# Side-chain replacements in a minibinder against truncated hemoglobin ctb

Target, the group 3 truncated hemoglobin ctb from Alphaproteobacteria: MIIKNPPSPHSNMPAITESMIKELVYNFYEEVRNDDLIGNIFEKIIDGNWDEHLSRMCDFWSSIILSTARYKGQPLLKHLNIPNLNQEHFLRWLHIFEKHAYNIFPKDVALSFVHKAYRIANNLMLGIEFHNKNLNLL

Starting minibinder, 77 residues: MSPKLKKLYKRLRKLLKQLRKLDPRAYRNINRQIFAGDTEKNNRAYQKELAEIYAENKVLRAKINSVMRKIRKEEAQ

This is the structural model for those sequences.
């Protein structure tokens, strides 16, 4: 199921910086790693390498928001290897992300991040669904 | 294995290979949507391409299911 995207932000918002991205990523992942539903999923994948993971996530968001092209990974492929991912996990992830974005930033800046987060979650869910349909043929 | 059954498995393997070629196209489309600029024009183009891939998938799955039914019938005889 695809989650409906929030409205796009206005074009006159303040410039987003790498420092703003770092603050959001660090605060967001602190709650994620302690979350009852999704924390263990991240802990298993990251396997104690949280500093490296947070650096990669800053690069990821910089590539999306600031077009820096520093992230070189394949987000969909990484998620295809995680067993039992479903919509409830993505909704929890979005809830935590949205809470921290609006807590840290003015509304227009937060909406810019939140809009991208919803697109990411929806595209990942679509890719997982497509992959699972092909596996179920056999 | 009978010659008829050999032909059916050969057809199934060919169809499965065709189906698997859709995966890189769909994955590439989805990754591009993650990183692309958020405009209505880009969204329409990516969604149209993905819908075409899904339509091809549906046709190939129907053909695969038909071959699998014939295999099961042949093996039951």
């Amino acid at each position: 199921m695809i989650i409906k995207n929030p409205p796009s932000p206005h074009s006159n918002m303040p410039a987003i910086t790498e420092s703003m991205i770092k603050e959001l990523v660090y605060n967001f992942y602190e709650e994620v790693r302690n979350d009852d539903l999704i924390g263990n999923i991240f802990e298993k994948i990251i396997d104690g390498n949280w500093d490296e993971h947070l650096s990669r996530m800053c690069d990821f968001w910089s590539s999306i928001i600031l077009s820096t092209a520093r992230y070189k990974g394949q987000p969909l492929l990484k998620h295809l290897n995680i067993p039992n991912l479903n919509q409830e996990h993505f909704l929890r992830w979005l809830h935590i992300f949205e809470k921290h974005a609006y807590n840290i930033f003015p509304k227009d800046v937060a909406l810019s991040f939140v809009h991208k987060a919803y697109r990411i979650a929806n595209n990942l869910m679509l890719g997982i669904e497509f992959h699972n349909k092909n596996l179920n043929l056999l | 294995m009978s010659p008829k059954l050999k032909k059916l498995y050969k057809r199934l393997r060919k169809l499965l290979k065709q189906l698997r070629k859709l995966d890189p196209r769909a994955y590439r489309n989805i990754n591009r949507q993650i990183f692309a600029g958020d405009t209505e024009k880009n969204n329409r183009a990516y969604q149209k391409e993905l819908a075409e891939i899904y339509a091809e998938n549906k046709v190939l799955r129907a053909k695969i299911n038909s071959v699998m039914r014939k295999i099961r019938k042949e093996e039951a005889q």

The site was mostly helical. On the binder's first helix, Ile34 and Phe35 met a hydrophobic patch around target Phe60 and Pro75. The following loop faced target Arg119, and both binder helices lay against the target helix carrying Phe130, Asn134 and Leu137.

All structures were predicted and all binding outcomes inferred from them, with nothing measured. Each variant was made from, and compared with, the best design so far, called the reference.

## Arginine in place of Gln33

This first-helix replacement was expected to leave affinity about the same. Arginine kept the backbone hydrogen bond to target Arg119 and hydrogen-bonded to target Asn123, where glutamine had only packed. Packing contacts came and went elsewhere, with no net benefit.

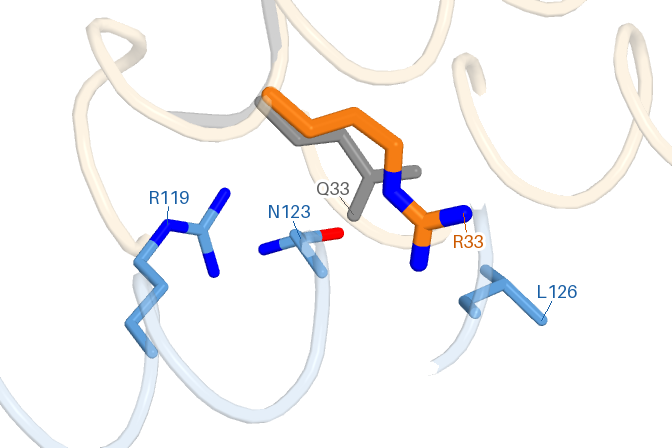
Arginine (orange) in place of binder Gln33 (gray), with target Arg119, Asn123 and Leu126 in blue. Here and below, any dashes link polar atoms that lie close in one sampled model; the text follows the consensus of the predictions, so the two can differ.

## Serine in place of Leu19

Predicted affinity hardly moved with serine at this first-helix position. Leucine had rested against target Asn134 and Leu137, whereas the small serine only grazed Leu137, suggesting that this packing contributed little.

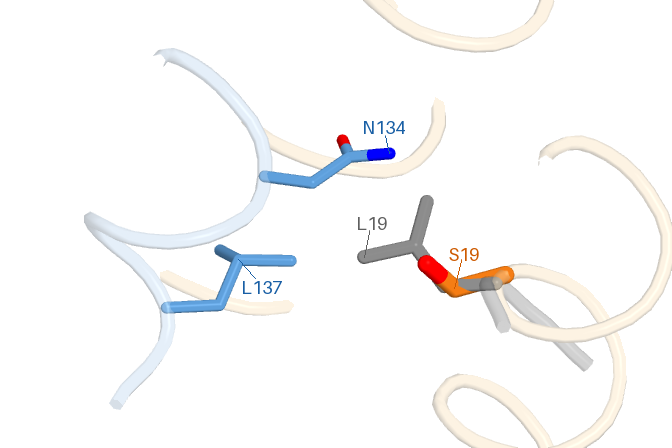
Serine in place of binder Leu19, beside target Asn134 and Leu137.

## Lysine in place of Arg61

No appreciable change in affinity was expected from this second-helix replacement. Lysine preserved the positive charge and the contact with target Leu137, and added a hydrogen bond to the backbone of target Lys133. Either long, basic side chain apparently served.

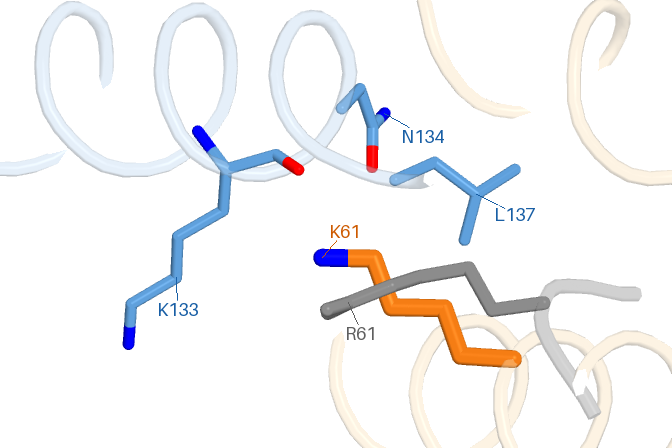
Lysine in place of binder Arg61, near target Lys133, Asn134 and Leu137.

## Phenylalanine in place of Leu19

This variant roughly matched the reference in predicted affinity. The ring touched target Asn134 and Leu137 just as leucine had, so its extra bulk found no new partner.

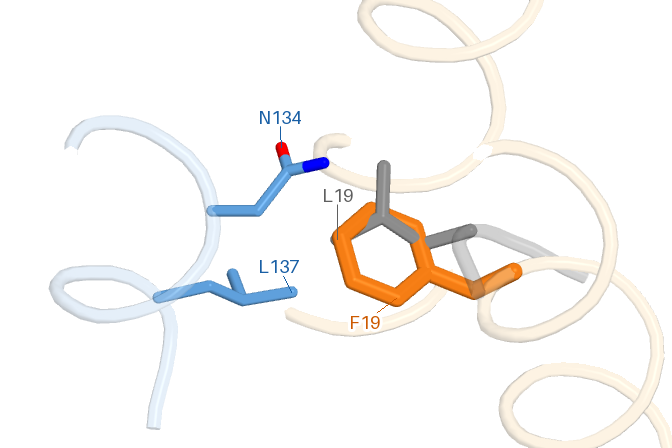
Phenylalanine in place of binder Leu19, with target Asn134 and Leu137.

## Tryptophan in place of Ile53

Tryptophan here was expected to reduce affinity. Isoleucine had packed from the second helix against target Phe130. The much larger indole may not have fitted, but the variant could not be placed reliably on the target, leaving the cause uncertain.

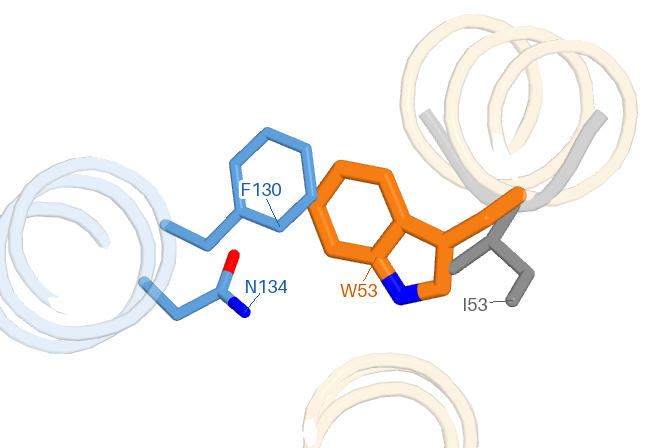
Tryptophan in place of binder Ile53, with target Phe130 and Asn134.

## Serine in place of Asp38

This loop replacement made little difference to expected affinity, and the starting design remained the reference. Aspartate had formed a salt bridge with target Arg119, while serine held no consistent contact. That arginine also lost its hydrogen bond with binder Asn43 but gained one with the backbone of binder Ala36, perhaps compensating.

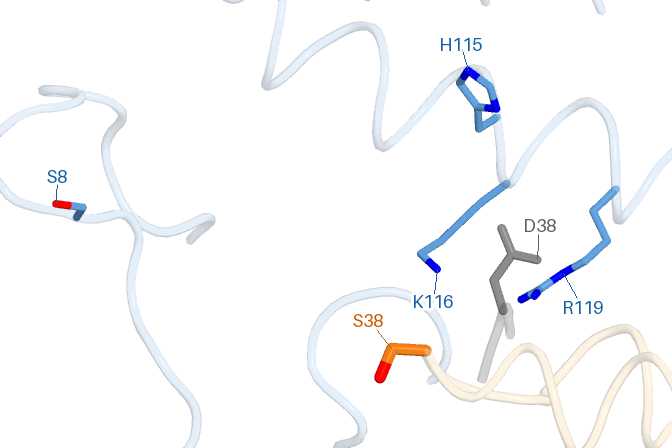
Serine in place of binder Asp38, near target His115, Lys116 and Arg119.

## Glutamine in place of Leu16

Glutamine at this first-helix position was expected to enhance affinity greatly, and the variant became the reference. Leucine had only brushed Leu138, the target's last residue. Glutamine packed against it and hydrogen-bonded to the backbone of target Leu137.

Binder Leu19 shifted from target Leu137 to Leu138, which binder Arg20 now also touched, and binder Ile34 reached target Ile120. An amide can bond to exposed backbone as a leucine side chain cannot, so it plausibly helped anchor the target's end.

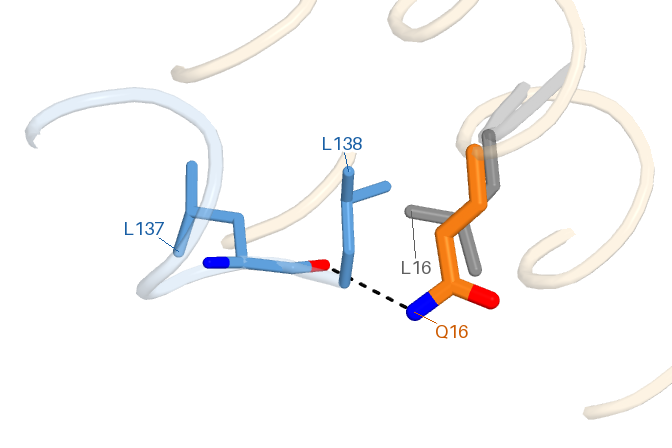
Glutamine in place of binder Leu16, beside target Leu137 and Leu138.

## Asparagine in place of Ile30

Expected affinity stayed level with the new reference. Asparagine retained isoleucine's packing from the first helix against target Leu76 and Asn123, and added hydrogen bonds to the latter. Other hydrogen bonds disappeared, including that between binder Asn31 and target Gln74. Those losses, or the cost of stripping water from an amide, may have offset the gain.

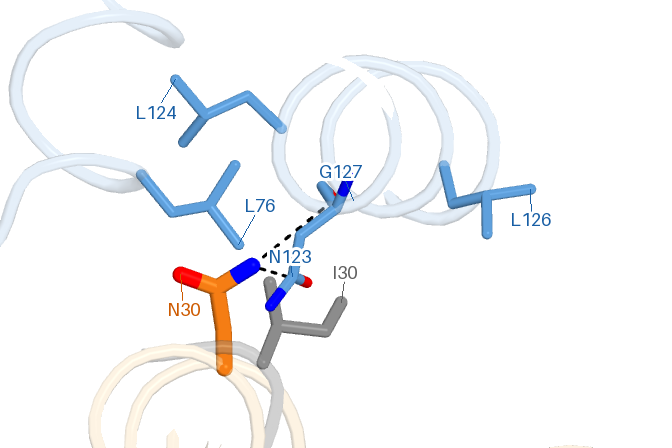
Asparagine in place of binder Ile30, near target Leu76, Asn123 and Gly127.

## Threonine in place of Leu22

This first-helix replacement was essentially neutral for predicted affinity. Leucine had scarcely reached target Phe130, and threonine only skimmed target Phe130 and Asn134, consistent with a position at the interface's edge.

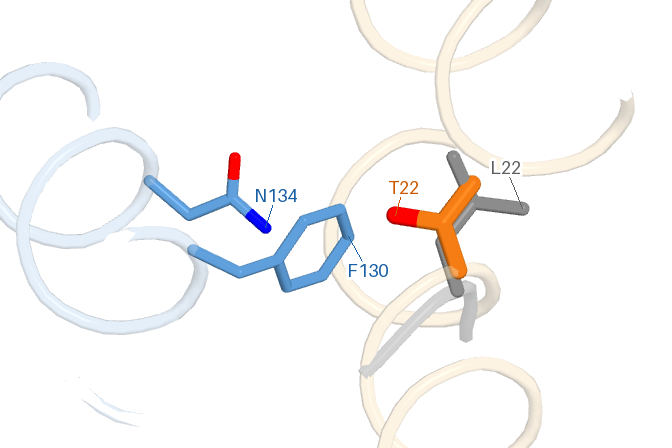
Threonine in place of binder Leu22, with target Phe130 and Asn134.

## Alanine in place of Tyr27 and phenylalanine in place of Ala36

Together, these first-helix replacements were expected to enhance affinity, and both were carried forward. Tyrosine had contacted target Leu76, Leu77 and Leu80 and hydrogen-bonded to target His131, whereas alanine merely grazed Leu76. At binder position 36, a backbone hydrogen bond to target Lys116 vanished, and phenylalanine found no lasting partner.

Elsewhere, binder Leu22 gained contact with target Phe130, binder Asp23 with target His131, and binder Phe35 with target Ser63, while binder Asn31 and Asp38 lost contacts. These mixed changes did not explain the improvement, and neither replacement could be credited alone.

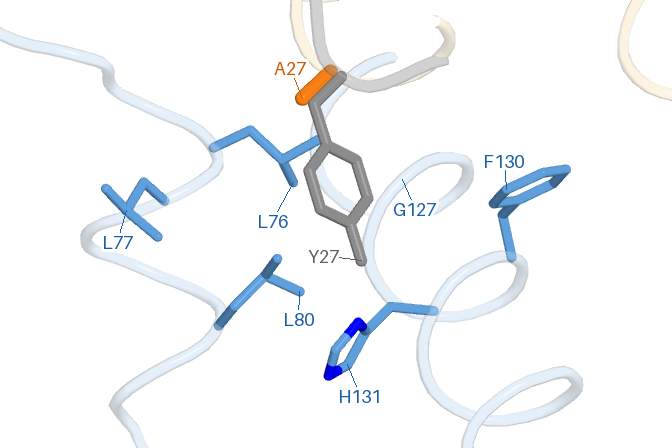
Alanine in place of binder Tyr27, near target Leu76, Leu77, Leu80 and His131.

## Tyrosine in place of Asp38

Tyrosine in the loop was expected to enhance affinity and joined the reference. Aspartate's salt bridges with target Lys116 and Arg119 gave way to packing against both residues and target Ile64. Lysine and arginine have long hydrocarbon stems, and covering these with a ring was apparently worth more than pairing their charges. That fitted the earlier tolerance of serine.

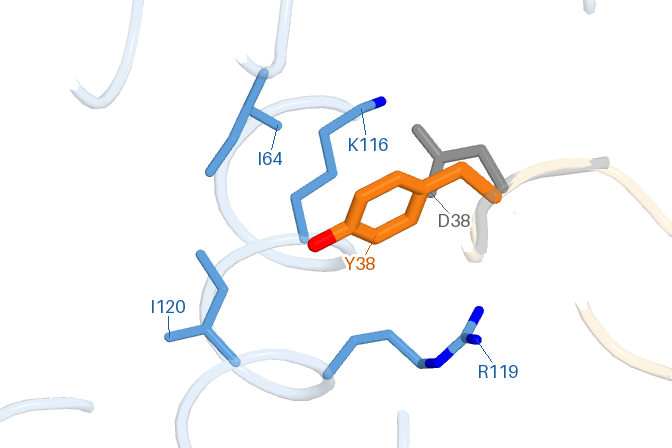
Tyrosine in place of binder Asp38, among target Ile64, Lys116, Arg119 and Ile120.

## Methionine in place of Asp23

The reference changed again with this first-helix replacement, which was expected to enhance affinity. Aspartate had hydrogen-bonded to target His131 and Asn134. Methionine lay against both and extended to target Leu138, while binder Arg61 gained a hydrogen bond to target Asn134. A flexible, nonpolar chain probably filled this space without the penalty of partly burying a charge.

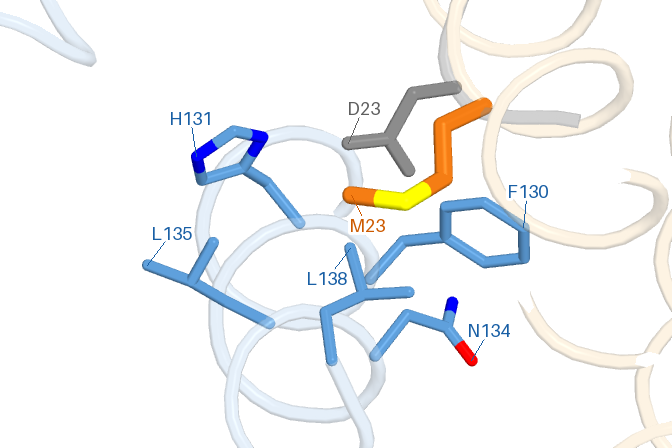
Methionine in place of binder Asp23, beside target His131, Asn134 and Leu138.

## Methionine in place of Leu19

Affinity was predicted to hold steady with this replacement. Methionine kept leucine's contacts with target Asn134 and Leu138, and a new contact between binder Met68 and target Leu137 brought no evident advantage. Leucine was retained.

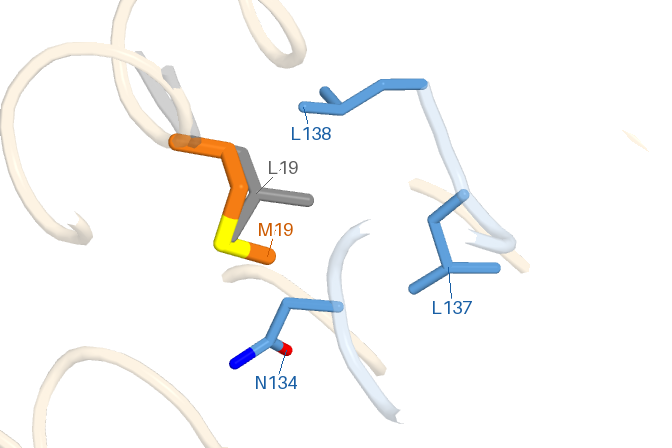
Methionine in place of binder Leu19, with target Asn134, Leu137 and Leu138.

## Arginine in place of Gln16

Arginine was expected neither to enhance nor to reduce affinity, so glutamine stayed. Both hydrogen-bonded to the backbone of target Leu137 and packed against target Leu138. Reach and a hydrogen-bond donor therefore seemed to matter more than charge.

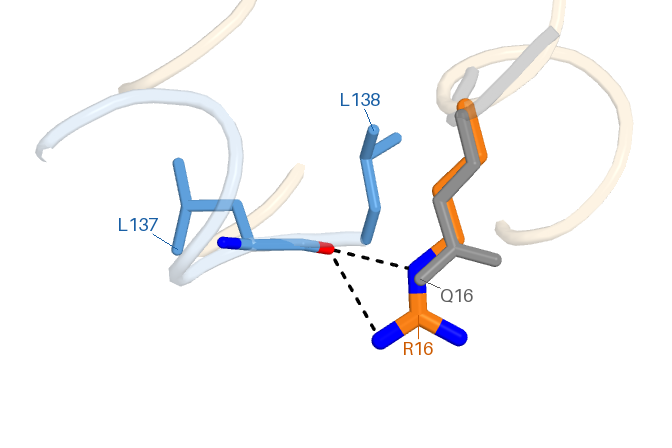
Arginine in place of binder Gln16, beside target Leu137 and Leu138.

## Lysine in place of Asn57

This second-helix replacement was expected to reduce affinity sharply. Lysine still touched target Phe130 and Asn134 but lacked asparagine's hydrogen bond to the latter, and binder Arg61 stopped packing against target Lys133. The position probably needed a short, neutral amide and accommodated a long, charged chain poorly.

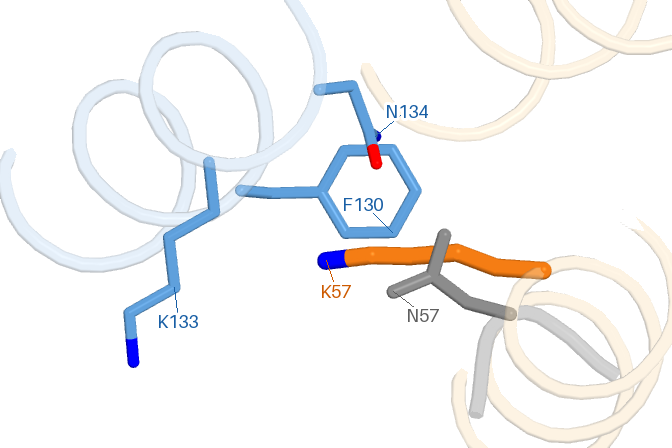
Lysine in place of binder Asn57, near target Phe130, Lys133 and Asn134.

## Tryptophan in place of Tyr38

The larger ring left expected affinity much as it was, and tyrosine stayed in the loop. Tryptophan kept the contacts with target Ile64, Lys116 and Arg119 and added Ile120. Possibly balancing this, binder Gln33 and Ile34 lost their packing against target Asn123, and binder Asn43 its hydrogen bond to target Arg119.

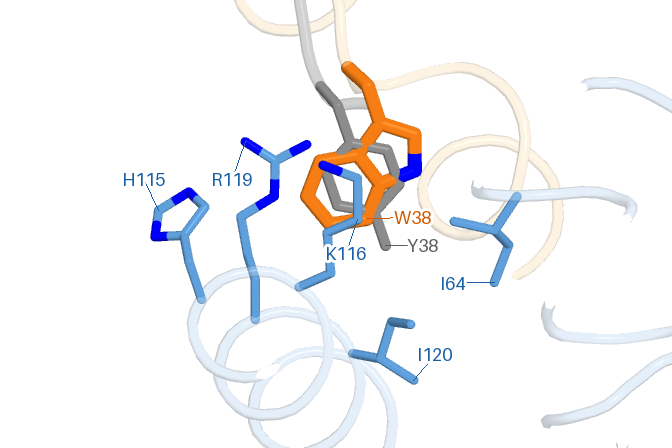
Tryptophan in place of binder Tyr38, among target Ile64, Lys116, Arg119 and Ile120.

## Leucine in place of Asn31

A large reduction in affinity was expected from leucine at this first-helix position. Asparagine had touched target Gln74 and hydrogen-bonded to the backbone of target Leu76, whereas leucine could only pack against target Pro75 and Leu76. Binder Gln33, Ile34 and Phe35 also lost some packing. The amide may have both satisfied a backbone group and seated the neighboring hydrophobic residues.

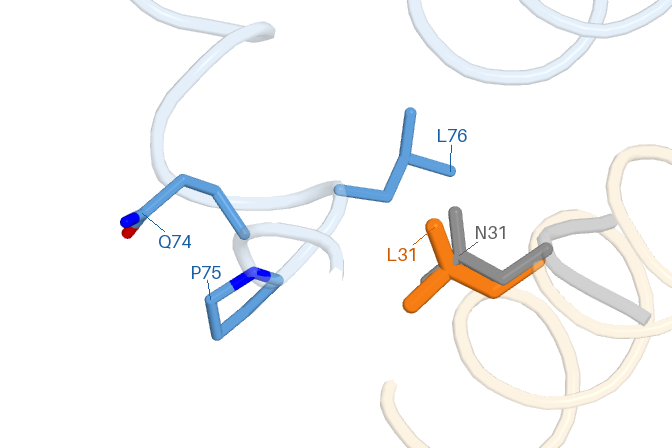
Leucine in place of binder Asn31, beside target Gln74, Pro75 and Leu76.

## Lysine in place of Arg61, in the updated reference

Predicted affinity was again about unchanged, and arginine was kept. Lysine preserved the contact with target Leu137 but lost arginine's hydrogen bonds to target Asn134 and the Lys133 backbone, suggesting that those bonds were dispensable.

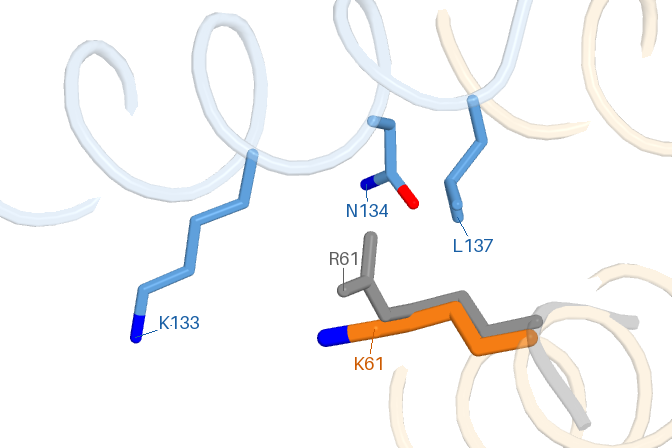
Lysine in place of binder Arg61, with target Lys133, Asn134 and Leu137.

## The resulting design

The best design was the variant that introduced Met23, which also carried Gln16, Ala27, Phe36 and Tyr38. Its predicted affinity was far above that of the start.

Final sequence: MSPKLKKLYKRLRKLQKQLRKLMPRAARNINRQIFFGYTEKNNRAYQKELAEIYAENKVLRAKINSVMRKIRKEEAQ

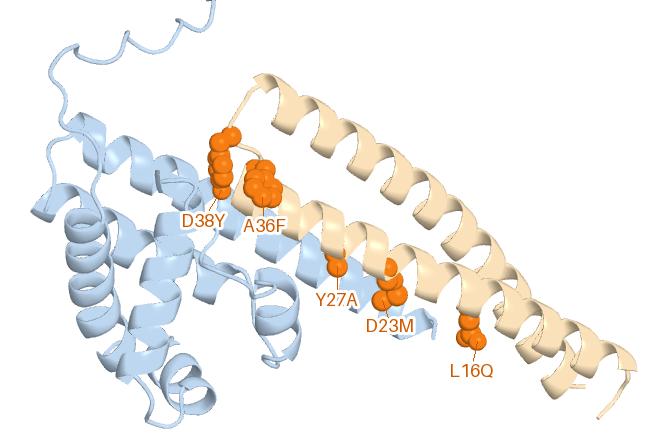
The whole final complex, with the target pale blue, the binder pale orange and side chains differing from the start as orange spheres.

## What this target wants from a binder

The predictions favored a hydrophobic core supported by well-placed hydrogen bonds. Binder Ile34 and Phe35 covered the patch around target Phe60 and Pro75, although neither was varied. Binder Ala26, Ile53 and Tyr54 gathered around target Phe130.

Three polar binder positions stood out: glutamine or arginine at 16 to reach the backbone of target Leu137, asparagine at 31 for the backbone of target Leu76, and asparagine at 57 for target Asn134. Elsewhere, packing was preferred to an acidic side chain, with methionine at binder position 23 beside target His131 and Leu138, and tyrosine or tryptophan at binder position 38 against target Ile64, Lys116 and Arg119.

The predictions argued against leucine at binder position 31, lysine at 57 and, for less certain structural reasons, tryptophan at 53. Binder positions 19, 22, 30, 33 and 61 tolerated the replacements tried, and extra hydrogen bonds there did not by themselves enhance expected affinity.